Student: The target is an acyl carrier protein from Bacillota, with this sequence: MTFDKLKAIIVEQFDVDEALVTPEADMQEDLGIDSLDVVDLIVIISEEFDIEIPDEAVDNIKTVGDIVAYIDSQQAE

The binder is a nanobody, numbered sequentially along its chain, and it starts as: EVQLVESGGGQVETGGSLRLSCQASGSGVSSYYFAWFRQRPGKEREFVATINARGDDTTYGSSVKGRFTISRDNAKSTVYLQMNSLKPEDTAVYYCYAYTVGGHSWGQGTQVTVSS

Structure prediction before any mutation:
Amino acid sequence: MTFDKLKAIIVEQFDVDEALVTPEADMQEDLGIDSLDVVDLIVIISEEFDIEIPDEAVDNIKTVGDIVAYIDSQQAE
Amino acid sequence: EVQLVESGGGQVETGGSLRLSCQASGSGVSSYYFAWFRQRPGKEREFVATINARGDDTTYGSSVKGRFTISRDNAKSTVYLQMNSLKPEDTAVYYCYAYTVGGHSWGQGTQVTVSS
């Protein structure tokens, strides 16, 4: 669920090849999404999943899997 | 960090079934997400399946959806990939992958060979 939703967002927003969006994919090296693009992605994710992603959490996000794990940690009670 | 050891690979005929295991050890295993990747001969590594920490949210690659099932047993720190209706194109080295915020680990891989 979370992974599927995130993949759809990344593909649509940044026109990335769907096959490249995997949990191990590096946002910059594998997907070509730079740090400014990551900021844009975080705004979209915050709205889509109704969560807050503070700046210090952004520093720990390098892969798609990092984002998936973070989203779920903010929604799991 | 966690260490991963895959097992259960082998040779099986088309239409057969096989179950892979990935045993995880280290600190915080129950909080990790897990995935299976595979690398077919002459191809780049491709995504097979992923499972969340609780084991209740799974996602599959389109080429395996409906045939493969990922599951986990947190009491045994083990992740499984049940492979049914196997085809020759499923022949690959299968890798276990563990991930969490800011951390990840790969297994060494286990060979699966599906004969005609």
């Amino acid at each position: 669920m979370t992974f599927d939703k995130l993949k759809a967002i990344i593909v649509e927003q940044f026109d990335v090849d769907e096959a490249l969006v995997t949990p191990e994919a590096d946002m910059q090296e594998d997907l070509g999404i730079d740090s400014l693009d990551v900021v844009d992605l975080i705004v979209i994710i915050s709205e889509e999943f109704d969560i807050e992603i503070p700046d210090e959490a952004v520093d720990n996000i390098k892969t798609v899997g990092d984002i998936v794990a973070y989203i779920d940690s903010q929604q799991a009670e | 960090e966690v260490q991963l050891v895959e097992s259960g690979g082998g040779q099986v005929e088309t239409g057969g079934s096989l179950r892979l295991s990935c045993q995880a050890s280290g600190s915080g295993v129950s909080s990790y997400y897990f995935a299976w990747f595979r690398q077919r001969p002459g191809k780049e590594r491709e995504f097979v399946a992923t499972i969340n920490a609780r084991g209740d949210d799974t996602t599959y690659g389109s080429s395996v959806k409906g045939r493969f099932t990922i599951s986990r047993d947190n009491a045994k720190s083990t992740v499984y990939l049940q492979m049914n209706s196997l085809k020759p194109e499923d022949t690959a080295v299968y890798y276990c992958y563990a991930y969490t915020v800011g951390g990840h680990s790969w297994g060494q891989g286990t060979q699966v060979t599906v004969s005609s």

Where do they meet?

Tutor: All the structures and effects on binding here are computed predictions, not measurements. The target's site joins its first few residues, a loop carrying Thr22, Pro23 and Glu24, and the largely helical stretch from Asn60 to the C-terminus. The binder covers it with all three CDR loops and the framework residues Phe37, Phe47 and Trp106. Each step changes the binder and is compared with the baseline, the best design so far.

Student: The first step is Ser31 to Arg in CDR1, where the serine has no lasting contact with the target. What happens?

Tutor: It is predicted to be neutral, and the baseline stays. Arginine finds no steady partner either, so its charge probably has nothing to act on.

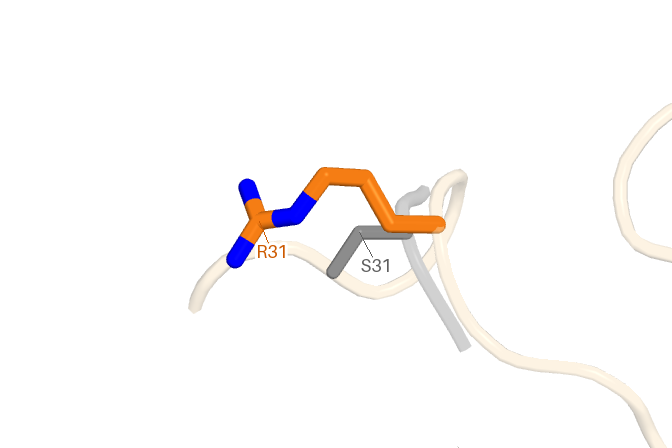
Ser31 to Arg, with the old side chain gray and the new one orange; target residues, blue in the close-ups, are too distant to appear here. Each close-up shows one of several predicted models, with close polar atoms joined by dashes; the text goes by what most predictions agree on, which may be fewer bonds.

Student: What about Tyr97 to Arg with Gly102 to Asp, in CDR3? The tyrosine lies against the target's Pro23 and Glu24, and the glycine backbone hydrogen-bonds to its Asp66.

Tutor: The calculation strongly disfavors the pair and cannot place the binder reliably. Losing a ring against proline could hurt, as could putting an acid beside the target's Asp66. The two effects cannot be separated.

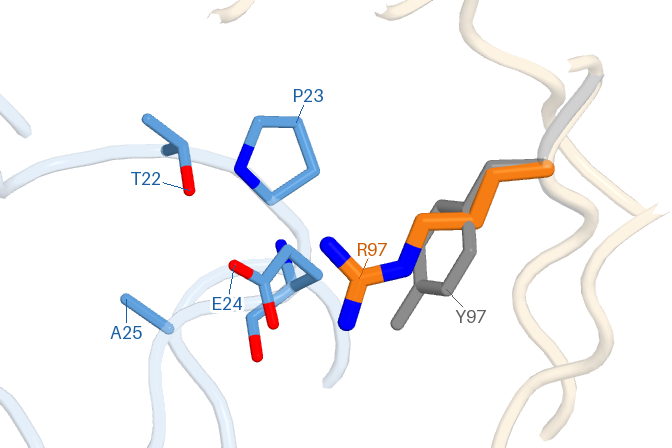
Tyr97 to Arg, laid onto the earlier pose, with the target's Thr22, Pro23, Glu24 and Ala25.

Student: In CDR2, Thr50 touches the target's Pro23, while Asp57 rests on its Met1 and hydrogen-bonds to that residue's backbone. Suppose we take Thr50 to Ile and Asp57 to Val?

Tutor: That design is much less likely to bind, by the model, and its position is uncertain. Valine cannot make aspartate's side-chain hydrogen bond, and isoleucine may crowd the proline. Either might be responsible.

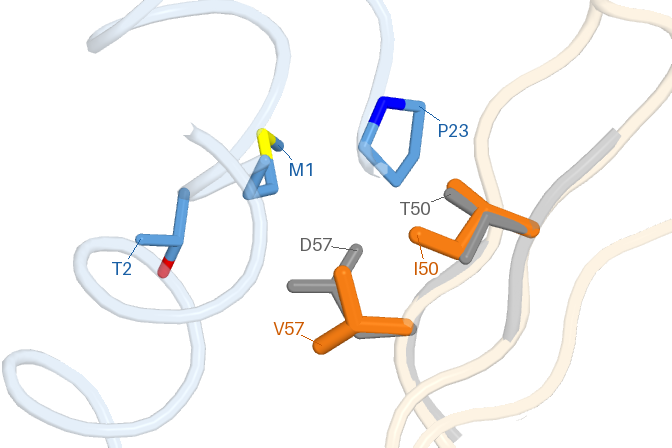
Thr50 to Ile and Asp57 to Val, laid onto the earlier pose, with the target's Met1, Thr2 and Pro23.

Student: Next is Thr100 to Lys with Gly102 to Val. The threonine only grazes the target's Asp66 and Ala69, and the glycine has its backbone bond to Asp66.

Tutor: Together they are predicted to be deleterious, with no dependable complex. Lysine might seem suited to an acidic neighbor, but branched valine may restrict a loop shape that glycine allows. Neither is kept.

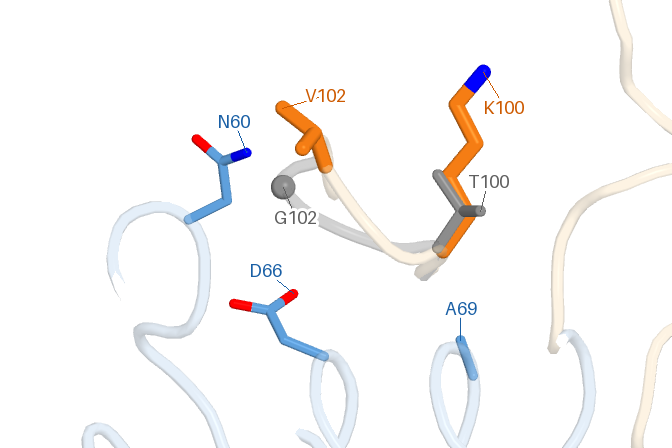
Thr100 to Lys and Gly102 to Val, with the target's Asn60, Asp66 and Ala69.

Student: How does Tyr33 to Glu fare? This CDR1 ring lies on the target's Val68, Ala69 and Asp72, and hydrogen-bonds to that aspartate.

Tutor: It is heavily disfavored by the calculation, which settles on no clear arrangement. Glutamate would bring negative charge close to the target's Asp72 and to a nonpolar patch, a likely mismatch on both counts.

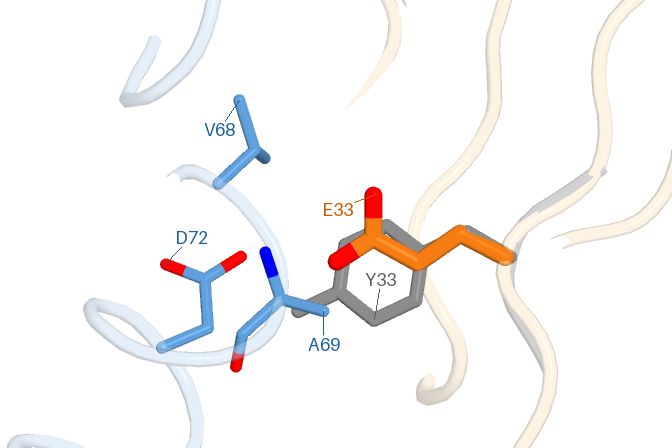
Tyr33 to Glu, laid onto the earlier pose, with the target's Val68, Ala69 and Asp72.

Student: And Tyr33 to Arg with Tyr97 to Ile? That replaces the rings on the target's Val68, Ala69 and Asp72 and on its Pro23 and Glu24.

Tutor: The predicted effect is severely deleterious, again without a trustworthy placement. Arginine could in principle pair with the target's Asp72, but it may be too long, or the loss of Tyr97 may dominate. We still have the starting design as baseline.

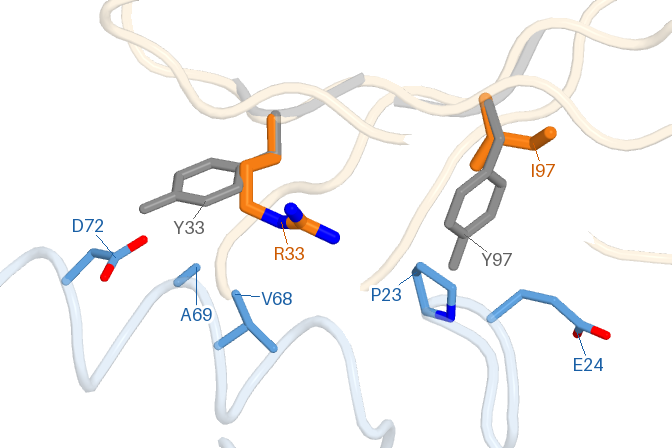
Tyr33 to Arg and Tyr97 to Ile, laid onto the earlier pose, with the target's Pro23, Glu24, Val68, Ala69 and Asp72.

Student: Tyr99 in CDR3 sits against the target's Pro23 and Gly65. What does Tyr99 to Trp do?

Tutor: By the model, binding is about as likely as before, so tyrosine stays. Tryptophan keeps both contacts and adds a hydrogen bond to the target's Gly65 backbone, while the binder's Val101 loses touch with the target's Tyr70. The gain and loss may cancel.

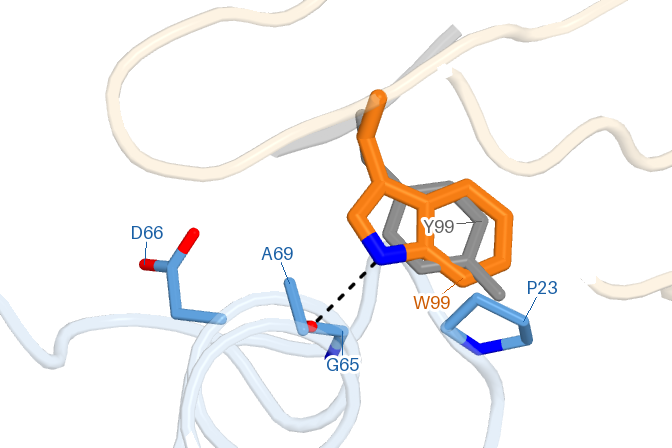
Tyr99 to Trp, with the target's Pro23, Gly65, Asp66 and Ala69.

Student: Then Gly103 to Arg, at a CDR3 position that just brushes the target's Asp66?

Tutor: This is predicted to be beneficial, and Arg103 enters the baseline. It too only brushes Asp66, so direct contacts do not explain the gain. Longer-range attraction to this acidic target is one possibility.

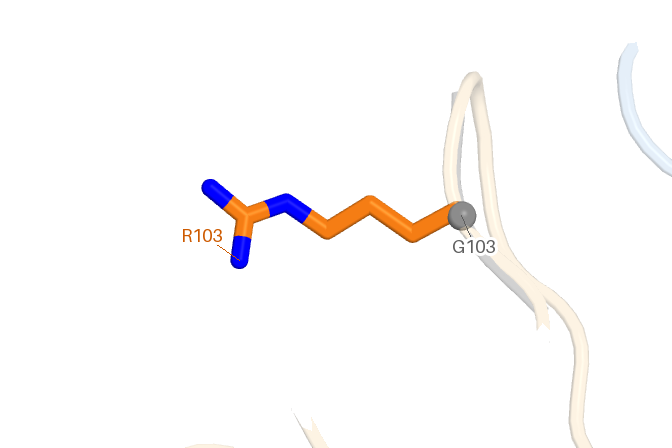
Gly103 to Arg, with no target residue near enough to be drawn.

Student: Back in CDR2, Asp57 leans on the target's Met1, and Thr58 hardly reaches it. What of Asp57 to Phe with Thr58 to Leu?

Tutor: The calculation comes down hard against them and gives no reliable complex. Both designs with a hydrophobic residue at 57 do poorly, suggesting that the target's N-terminus prefers a small polar partner, though each carries a second replacement.

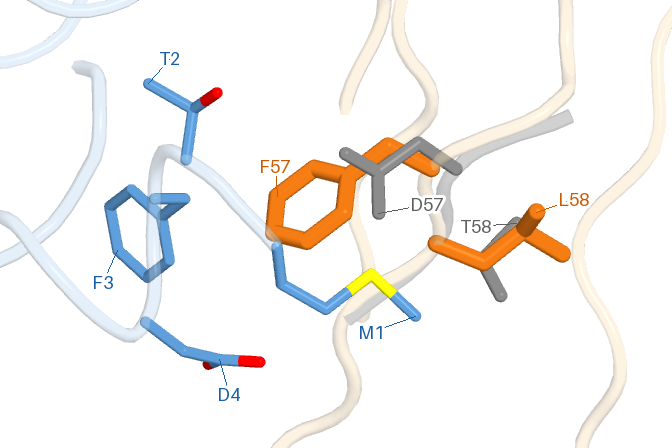
Asp57 to Phe and Thr58 to Leu, laid onto the earlier pose, with the target's Met1, Thr2, Phe3 and Asp4.

Student: What about Gly102 to Arg alone? In this baseline, the glycine backbone hydrogen-bonds to the target's Asp66 and to the backbone of its Asn60.

Tutor: The model makes binding less likely, so glycine stays. Arginine keeps the bond to Asp66 and rests against Asn60, but the backbone-to-backbone bond disappears. A side chain here probably hinders the loop's close approach, even with a suitable charge.

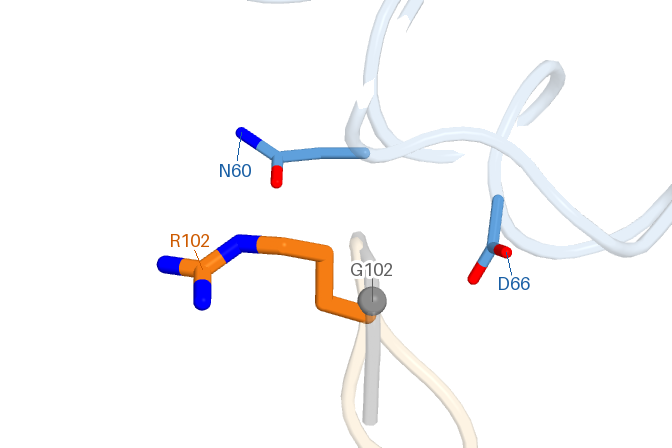
Gly102 to Arg, with the target's Asn60 and Asp66.

Student: Thr59 in CDR2 contacts the target's Phe3 and Asp4, hydrogen-bonding to the latter. How is Thr59 to Lys judged?

Tutor: It is predicted to be strongly deleterious, leaving the binder's position in doubt. Lysine complements the target's Asp4 in charge, but it may be too long for a spot that compact threonine fits.

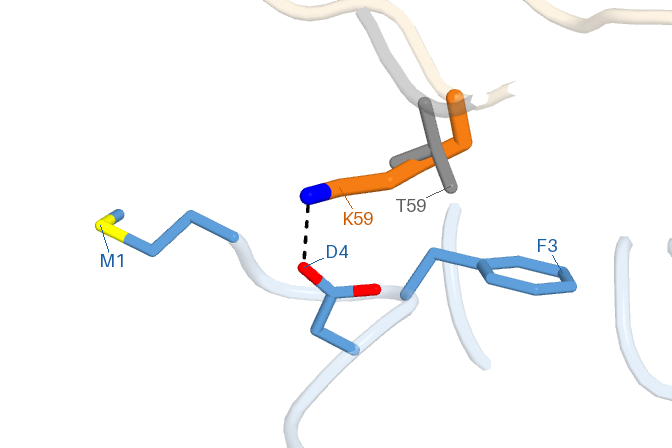
Thr59 to Lys, with the target's Met1, Phe3 and Asp4.

Student: Now Tyr33 to Ser with His104 to Asn. The tyrosine still covers the target's Val68 and Ala69 and bonds to its Asp72; the histidine, in CDR3, has no stable contact.

Tutor: The calculation favors this pair, and both join Arg103 in the baseline. Neither new residue touches the target steadily. Instead, the binder's Arg54 gains a hydrogen bond to the target's Asp72 backbone, and Tyr99 reaches its Val68. Meanwhile, Thr50 leaves the target's Pro23, and Thr59 loses its bond to Asp4. A small, uncharged residue at 33 may let its neighbors settle differently, but Asn104 could also contribute.

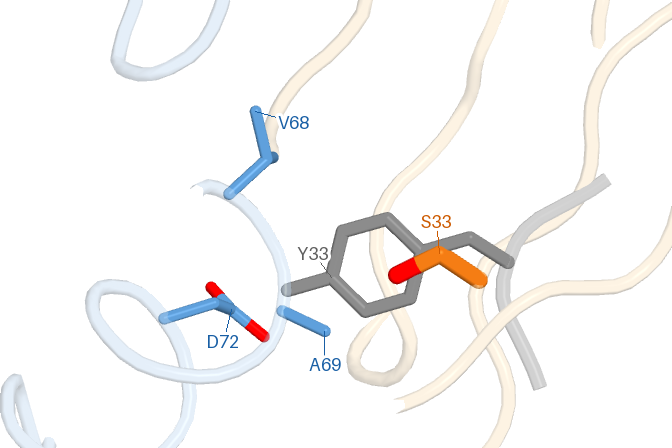
Tyr33 to Ser, with the target's Val68, Ala69 and Asp72.

Student: What happens with Asn52 to Arg and Tyr97 to Thr? The CDR2 asparagine touches and hydrogen-bonds to the target's Asp72, and the tyrosine lies on its Pro23 and Glu24.

Tutor: Binding becomes far less likely, by the model, with no convincing arrangement. Arginine may overshoot where asparagine fits. Every design lacking Tyr97 also fares badly, which suggests its ring matters, although it is never replaced alone.

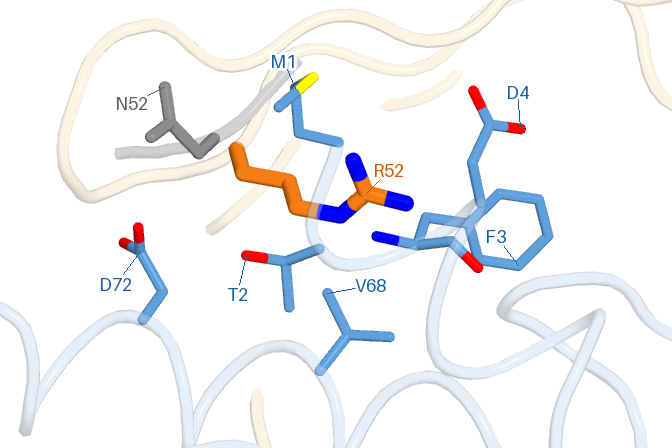
Asn52 to Arg, laid onto the earlier pose, with the target's Met1, Thr2, Phe3, Asp4, Val68 and Asp72.

Student: And Tyr99 to Glu with Gly102 to Asn? The ring now spans the target's Pro23, Gly65 and Val68, and the glycine backbone bonds to its Asp66.

Tutor: They are sharply disfavored by the calculation, and the binder cannot be confidently located. Glutamate puts charge on a mostly nonpolar patch, and asparagine adds a side chain where glycine seems preferred. Both could be costly.

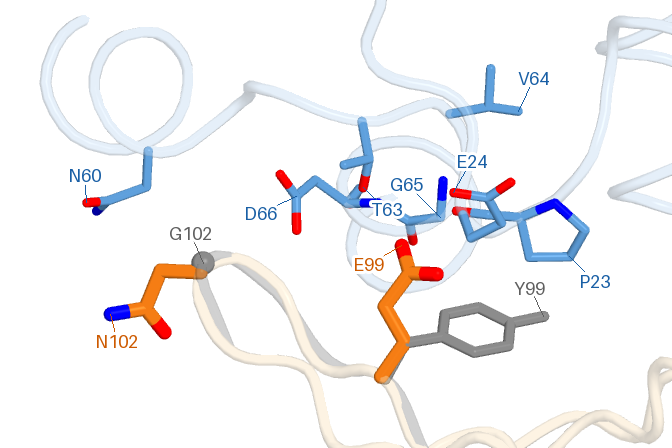
Tyr99 to Glu and Gly102 to Asn, laid onto the earlier pose, with the target's Pro23, Glu24, Asn60 and Thr63 through Asp66.

Student: Asp56 in CDR2 makes only glancing contact with the target's Glu77. What about Asp56 to Asn?

Tutor: The prediction is neutral, so the baseline is unchanged. Asparagine has no persistent contact. Removing an acid near another acid might be expected to help, but this pair probably meets too loosely to matter.

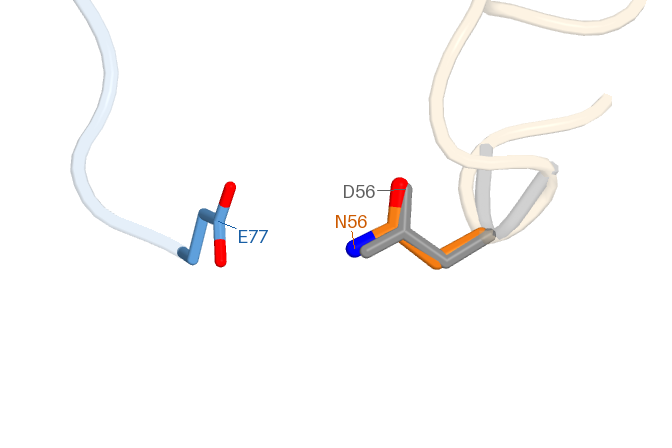
Asp56 to Asn, with the target's Glu77.

Student: Suppose we combine Tyr99 to Phe with Arg103 to Gly? The tyrosine covers the target's Pro23, Gly65 and Val68, and the arginine skims its Asp66.

Tutor: That is predicted to be deleterious and is not adopted. Phenylalanine preserves the ring's contacts, glycine has no steady ones, and the binder's Arg54 loses its bond to the target's Asp72 backbone. Undoing the earlier gain at 103 is a plausible cause, though the missing hydroxyl may matter too.

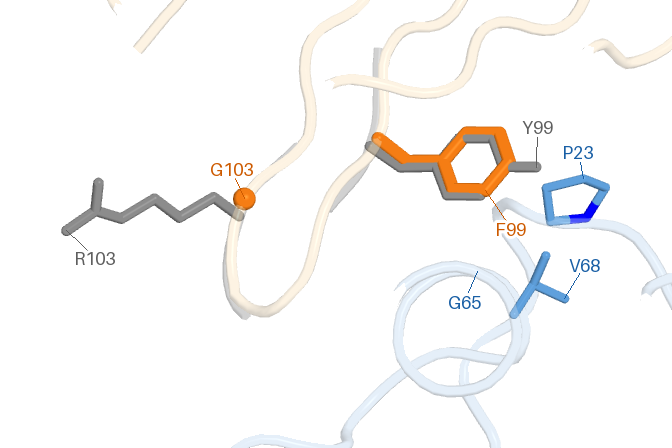
Tyr99 to Phe and Arg103 to Gly, with the target's Pro23, Gly65 and Val68.

Student: From those same residues and contacts, what about Tyr99 to Leu with Arg103 to Lys?

Tutor: The model rates binding as much less likely and finds no secure placement. Lysine retains the positive charge, so I suspect leucine, which lacks a flat aromatic face. The pairing leaves that unproven.

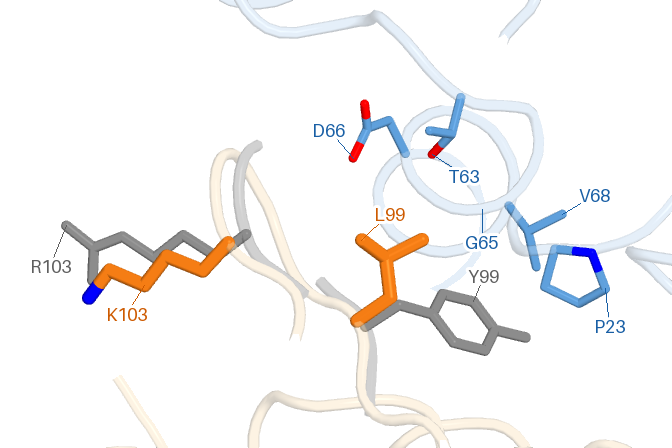
Tyr99 to Leu and Arg103 to Lys, laid onto the earlier pose, with the target's Pro23, Thr63, Gly65, Asp66 and Val68.

Student: Arg54 in CDR2 forms a salt bridge with the target's Asp72 and hydrogen-bonds to the backbones of Asp72 and Gln75. How does Arg54 to Tyr do?

Tutor: The calculation disfavors it, and arginine remains. Tyrosine merely rests on the target's Ala76. It probably cannot replace a charged group that donates several hydrogen bonds at the end of a helix.

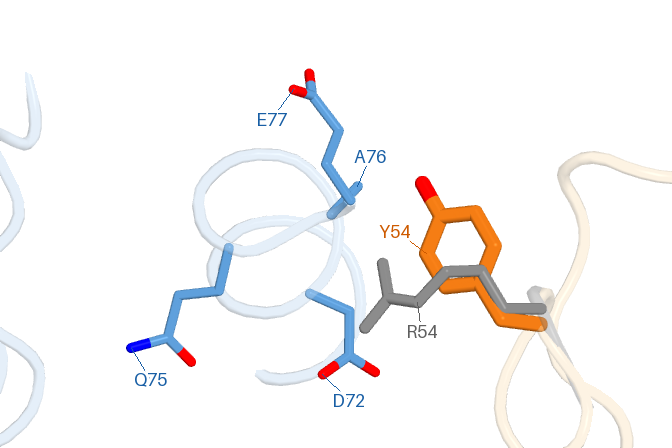
Arg54 to Tyr, with the target's Asp72, Gln75, Ala76 and Glu77.

Student: And Thr58 to Phe with Tyr99 to Glu? The threonine scarcely meets the target's Met1, while the tyrosine lies across its Pro23, Gly65 and Val68.

Tutor: The pair is predicted to be highly deleterious, with no well-defined complex. Both designs carrying Glu99 fall far behind, consistent with that patch preferring a ring, although bulk at 58 may add to the cost.

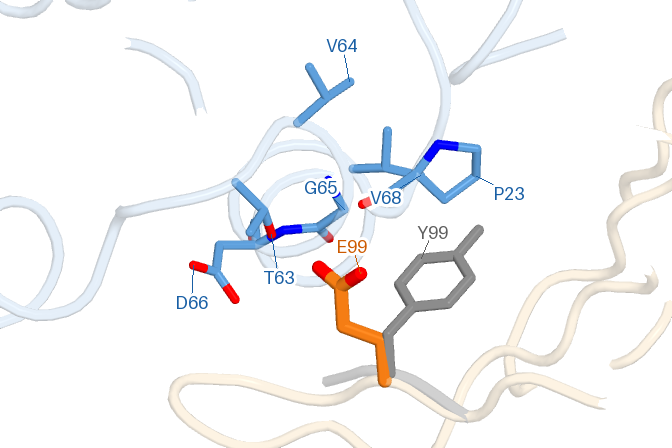
Tyr99 to Glu, laid onto the earlier pose, with the target's Pro23, Thr63 through Asp66, and Val68.

Student: Which design comes out best overall?

Tutor: The one carrying Tyr33 to Ser, Gly103 to Arg and His104 to Asn. By the model it is far more likely to bind than the start, though its predicted interface is only moderately confident. Its sequence is: EVQLVESGGGQVETGGSLRLSCQASGSGVSSYSFAWFRQRPGKEREFVATINARGDDTTYGSSVKGRFTISRDNAKSTVYLQMNSLKPEDTAVYYCYAYTVGRNSWGQGTQVTVSS

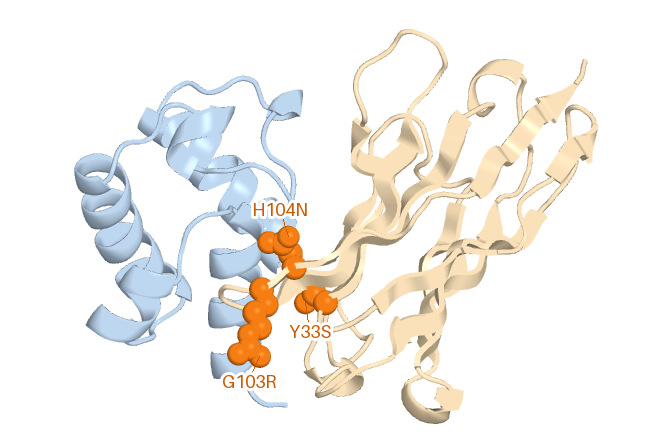
The whole final complex, with the target pale blue, the binder pale orange and the side chains that differ from the start as orange spheres.

Student: So what does this target want from a binder?

Tutor: The predictions favor aromatic side chains around the target's Thr22, Pro23 and Glu24, supplied by Phe37, Phe47, Tyr97, Trp106 and Tyr99, where tryptophan does about as well. They favor Arg54 and Asn52 as polar partners for the target's Asp72, and compact Thr50, Asp57 and Thr59 along its first residues. In CDR3, Val101 covers the target's Ala69 and Tyr70, Gly102 offers its backbone to Asp66, and arginine is preferred over glycine at 103. Ser33 and Asn104 are favored as a pair.

They argue against glutamate at 33, lysine at 59, tyrosine at 54 and a side chain at 102. With less certainty, since those replacements come in pairs, they also discourage losing the rings at 97 or 99 and making 57 hydrophobic. The target is acidic, but positive charge seems to help only where it fits.